# Side-chain replacements in a nanobody against a pyridoxamine 5'-phosphate oxidase family protein

## The starting interface

The starting design was a 121-residue nanobody, modelled on a pyridoxamine 5'-phosphate oxidase family protein from Acidimicrobiales. Nothing was measured experimentally; all structures and binding effects were computed.

Target sequence: MWIDQRGSEVLPRGESLRLLAAAAKEGAVGRLAVSTPGAPVLHPVNFAFEEGVVVVRIGVGSMARHVPGNLVAFEVDGIESEPGRAGGVAWSVLVRGLATSLDTVGAATSEFASSPLPMVPEPGEHVVAIRPDVVTGRRFAVGTSVLTGDRGE

Starting nanobody: EVQLVESGGGTVQPGGSLRLSCEVSGTSSLLFLMGWDRQAPGKQRELVATIMVLNITNYADSVKGRFAISRDKDKNTVYLEMNNLKPEDTAVYYCDVILYNVRTGIYRRSWGQGTQVTVSS

Numbering is sequential along each chain, without an antibody scheme. The binder's CDR2 lay against target strand residues F47, A48 and V55 to R57, and reached M119 in a loop. CDR1 touched target V55 and L102, while CDR3 extended across target V53, L102, P116 and R131. Binder framework residues R71 and D74 formed salt bridges with target E50 and K25, respectively. Each design was made from, and compared with, the best so far, called the baseline.

## CDR2 and its neighbouring loops

The variant with N to K at position 58 behaved, in the prediction, as a binder equivalent to the baseline. This CDR2 lysine kept the contact with target M119 and added a salt bridge to target E122, while binder D37 gained target P116 and binder L30 lost target V55. The cost of stripping water from the charges may have offset their pairing. The baseline was unchanged.

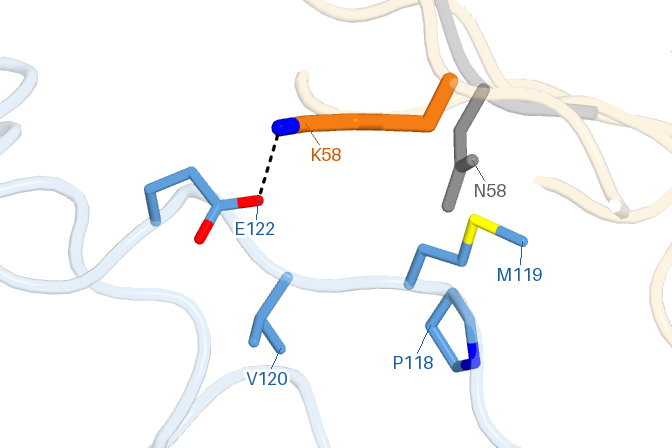
N to K at position 58 near target M119 and E122, with the old side chain gray, the new one orange and target residues blue. Only one of the repeated predictions is pictured each time, with dashes for its possible hydrogen bonds; a bond that most other predictions lack is treated as absent in the text.

If L to Y at position 30, Y to G at 107 and R to P at 109 were made, binding would probably be severely compromised. The original residues had contacted target V55, D103 and A107, and P116, respectively. No reliable pose emerged, perhaps because glycine removed a ring and proline constrained CDR3, and the design was dropped.

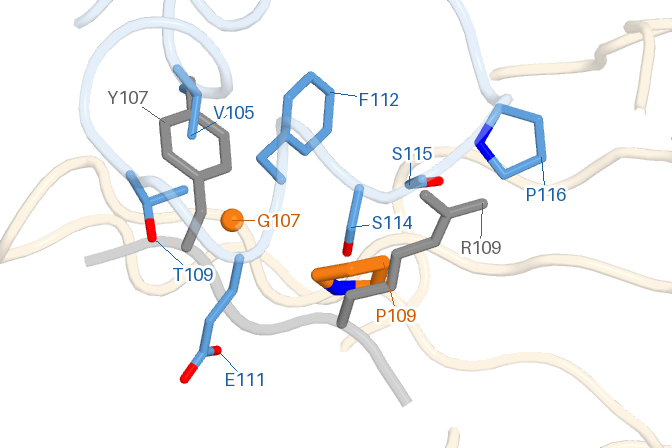
R to P at position 109 and Y to G at 107, with target V105, F112 and P116.

The variant with T to H at position 50, V to F at 53, I to Q at 56 and N to V at 58 probably bound far less strongly and was discarded. Binder V53 and I56 had rested on target V55 and R57, and the other two lay by target M119. The complex could not be placed with confidence, leaving the individual CDR2 effects unresolved.

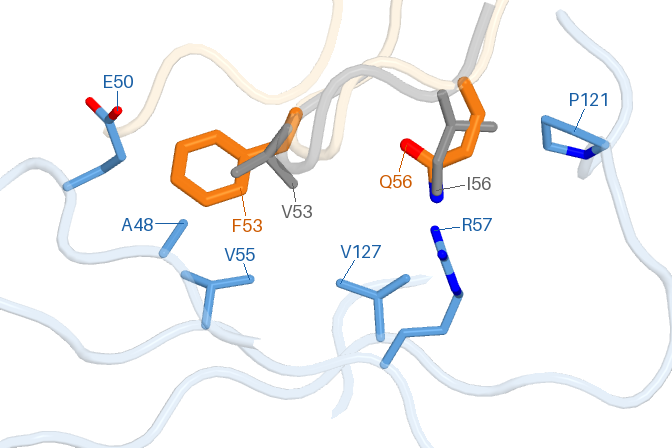
V to F at position 53 and I to Q at 56, with target V55 and R57.

The L to M variant at position 54 behaved as an improved binder in the calculation. Like leucine, this CDR2 methionine packed against target F47, V55, V56 and R57, but it exchanged target A48 for N46, and binder V53 gained target E50. An unbranched, flexible nonpolar chain may have followed the strand surface more closely. This design became the baseline.

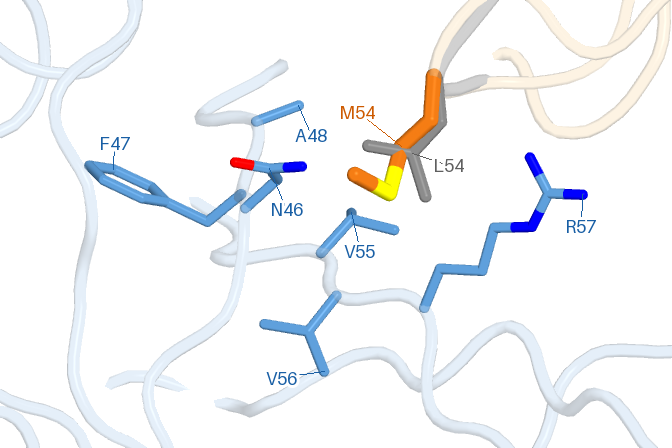
L to M at position 54, with target N46, F47, A48 and V55 to R57.

## Around target L102 and the adjoining strands

If F to H at position 32, L to F at 33 and Y to L at 100 were made, binding would probably be compromised. Binder H32 hydrogen-bonded to the backbone of target L102, and binder F33 reached target V105 and P118. However, binder L100 only grazed target L102, where tyrosine had packed, and contacts of binder L30 with target V55 and binder R45 with target P116 disappeared. The lost packing plausibly outweighed the gains, and the baseline stood.

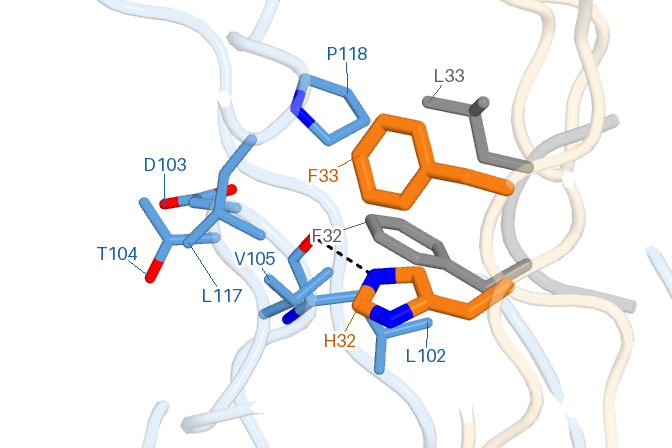
F to H at position 32 and L to F at 33, with target L102, V105 and P118.

The variant with F to N at position 32, D to W at 96 and R to K at 103 probably bound much less strongly and was not kept. Binder F32 had covered target L102 to T104, whereas the two CDR3 residues only brushed target S115 and R131. Losing the ring or crowding position 96 could explain the absence of a dependable pose.

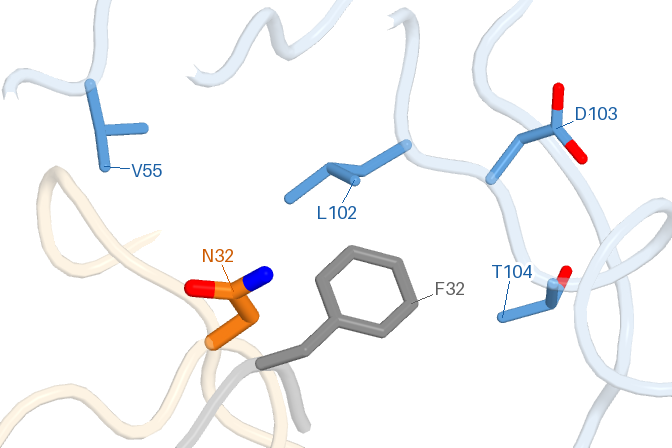
F to N at position 32 near target L102 to T104, with the variant overlaid on the earlier pose.

The V to I variant at position 102 behaved, as modelled, like the baseline. Both side chains at this CDR3 position packed against target V53 and R131, so the extra carbon was apparently tolerated without finding a new partner. Valine was retained.

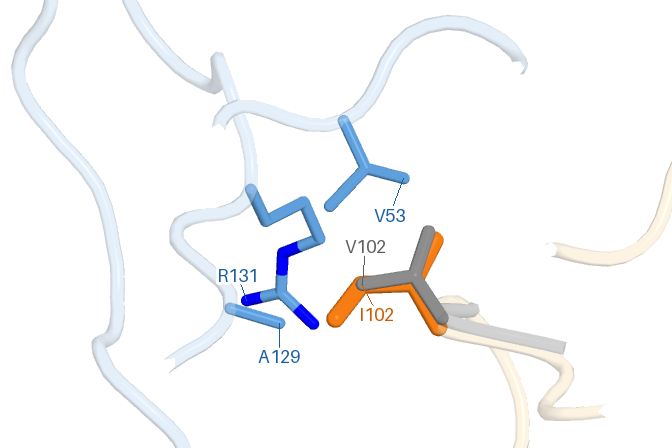
V to I at position 102, with target V53, A129 and R131.

If I to N at position 56 were made, binding would probably be weakened. The CDR2 isoleucine had packed against target R57, and asparagine formed a hydrogen bond to it instead. Arginine also offers a hydrocarbon stem, and covering it may have been worth more than a bond competing with water. Isoleucine stayed.

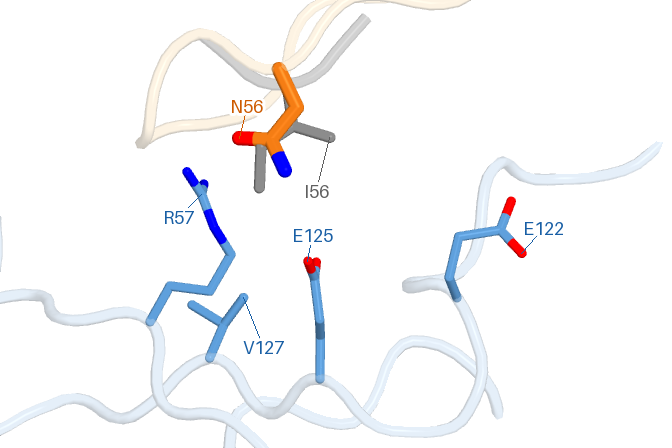
I to N at position 56, with target R57, E122 and V127.

The variant with V to P at position 53, D to F at 96 and I to P at 98 probably bound far less strongly. Binder V53 had contacted target E50 and V55, binder I98 target A107, and binder D96 the fringe of target S115. The prolines may have distorted CDR2 and CDR3, since no pose was convincing. The design was set aside.

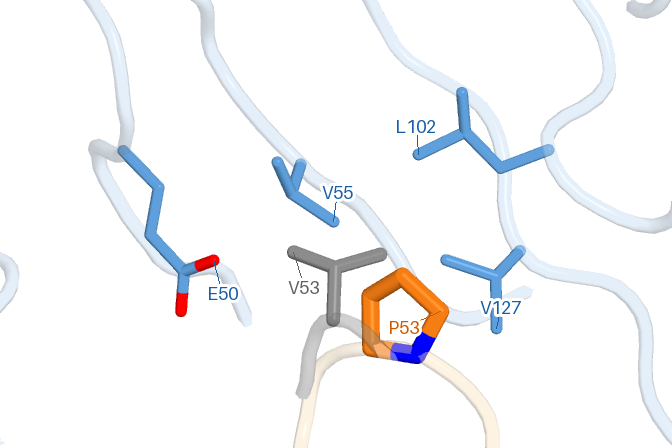
V to P at position 53, with target E50 and V55.

## CDR1 and CDR3 across the target surface

The variant with S to A at position 28, L to R at 33 and Y to S at 100 behaved as a severely compromised binder in the prediction. The two CDR1 residues had only skimmed target E51 and T104, but binder Y100 had packed on target L102. Removing that ring or introducing charge nearby might account for the uncertain pose. The baseline remained.

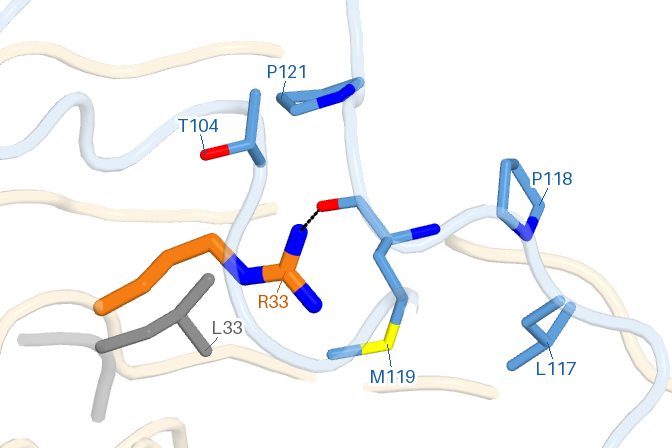
L to R at position 33, with target T104, L117 and P118.

If L to E at position 30, L to Q at 33, V to F at 53 and Y to F at 100 were made, binding would probably be greatly impaired. Binder L30 and V53 had both packed on target E50 and V55, so the new glutamate risked repulsion and F53 risked crowding. With no trustworthy pose, the effects by target T104 and L102 were also unknown. None was adopted here.

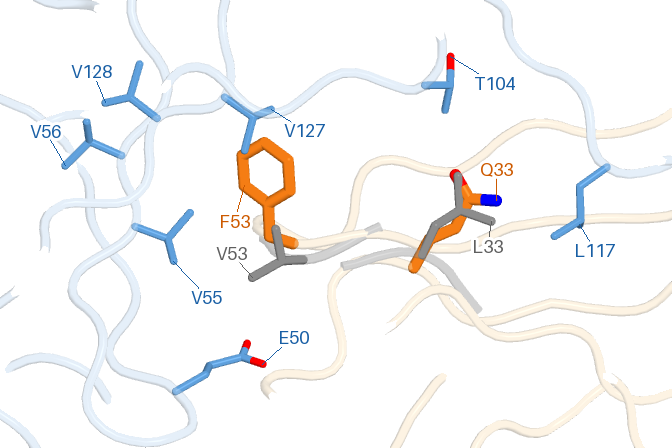
V to F at position 53 and L to Q at 33 near target V55 and T104, with the variant overlaid on the earlier pose.

The variant with S to G at position 28, S to N at 29, L to D at 30 and R to T at 109 probably bound much less strongly and was dropped. The serines had lain loosely by target E51, while binder R109 had packed on target F112 and hydrogen-bonded to S115. Again no pose was secure, possibly because aspartate faced target E50 and threonine lacked arginine's reach.

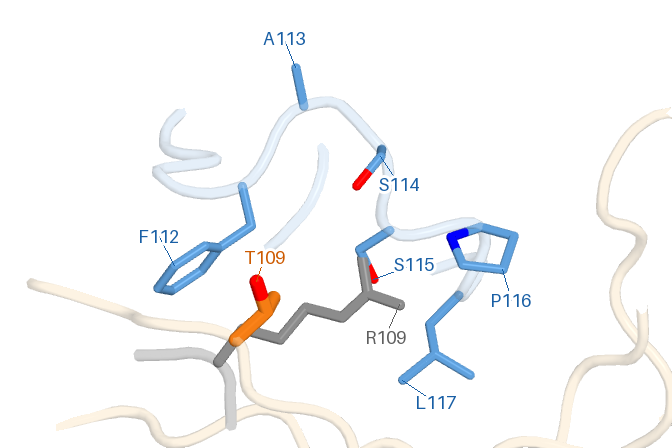
R to T at position 109, with target F112, S115 and P116.

The variant with S to G at position 28, R to W at 103 and Y to F at 107 behaved as an improved binder in the model. Binder W103 packed on target R131 and P132, where arginine had scarcely touched R131. Binder F107 moved from target G106 and A107 to L102, V105 and A108. Binder G28 remained marginal, and binder F32 lost target T104. Broader aromatic packing and removal of a like charge may have helped, though no replacement was isolated. All three entered the baseline.

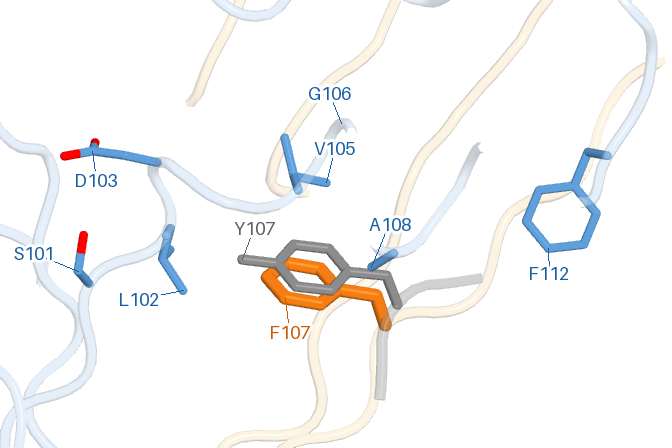
Y to F at position 107, with target L102, V105, G106 and A108.

If L to P at position 31, N to K at 58, Y to F at 100 and R to K at 109 were made, binding would probably be improved. Binder P31 brushed target E50 and E51, where leucine had made no steady contact, and binder K58 packed on target M119 and paired with E122. Binder F100 lost a hydrogen bond to target T100 but kept its packing on T100, L102 and A129. Binder K109 retained target F112 and S115, trading packing on L117 for a hydrogen bond to the P116 backbone. Since K58 alone had been neutral earlier, the gain could be credited only to the set, which became the baseline.

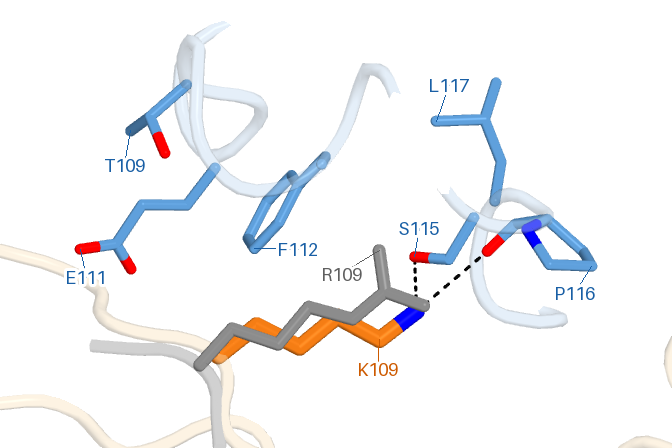
R to K at position 109, with target F112, S115, P116 and L117.

The variant with S to K at position 29, L to Y at 30, F to H at 32 and M to A at 54 probably bound far less strongly. The pose shifted: binder A54 lost methionine's strand packing, binder H32 left target L102, and binder Y30 left target V55. These residues only grazed target A48, E50 or E51, and binder K29 had no steady partner. Binder K58 exchanged its salt bridge with target E122 for one with D103. Loss of nonpolar anchors likely caused the slide, and the baseline was kept.

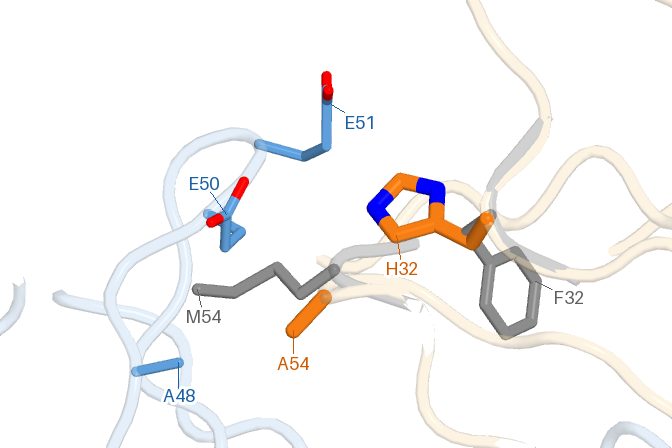
M to A at position 54 and F to H at 32 near target A48, E50 and E51, with the old binder overlaid on the new pose.

## The resulting interface

The best design combined G28, P31, M54, K58, F100, W103, F107 and K109. Its interface was confidently modelled, and its predicted binding was far better than that of the start.

Final nanobody: EVQLVESGGGTVQPGGSLRLSCEVSGTGSLPFLMGWDRQAPGKQRELVATIMVMNITKYADSVKGRFAISRDKDKNTVYLEMNNLKPEDTAVYYCDVILFNVWTGIFRKSWGQGTQVTVSS

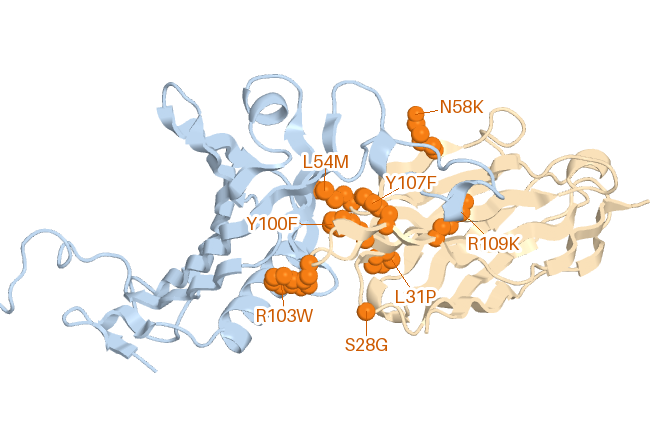
The final complex, with the target pale blue, the binder pale orange and side chains differing from the start as orange spheres.

The predictions favored nonpolar coverage of the target's strands, with flexible methionine at binder position 54 and isoleucine at 56 against target R57, the two preferences supported by single replacements. Either valine or isoleucine suited binder position 102. Grouped replacements suggested keeping binder L30 and V53 on target V55, aromatic rings at binder 32, 100 and 107 around target L102, and tryptophan at 103 on target R131 and P132. Long basic side chains at binder 58, 71 and 109 complemented target E122, E50 and the S115 loop, respectively.

The predictions disfavored trading nonpolar packing for a polar contact. With less certainty about individual causes, they also argued against acids at binder position 30, phenylalanine or proline at 53, bulky rings at 96, proline at 98 or 109, and small side chains at 54, 100 or 107.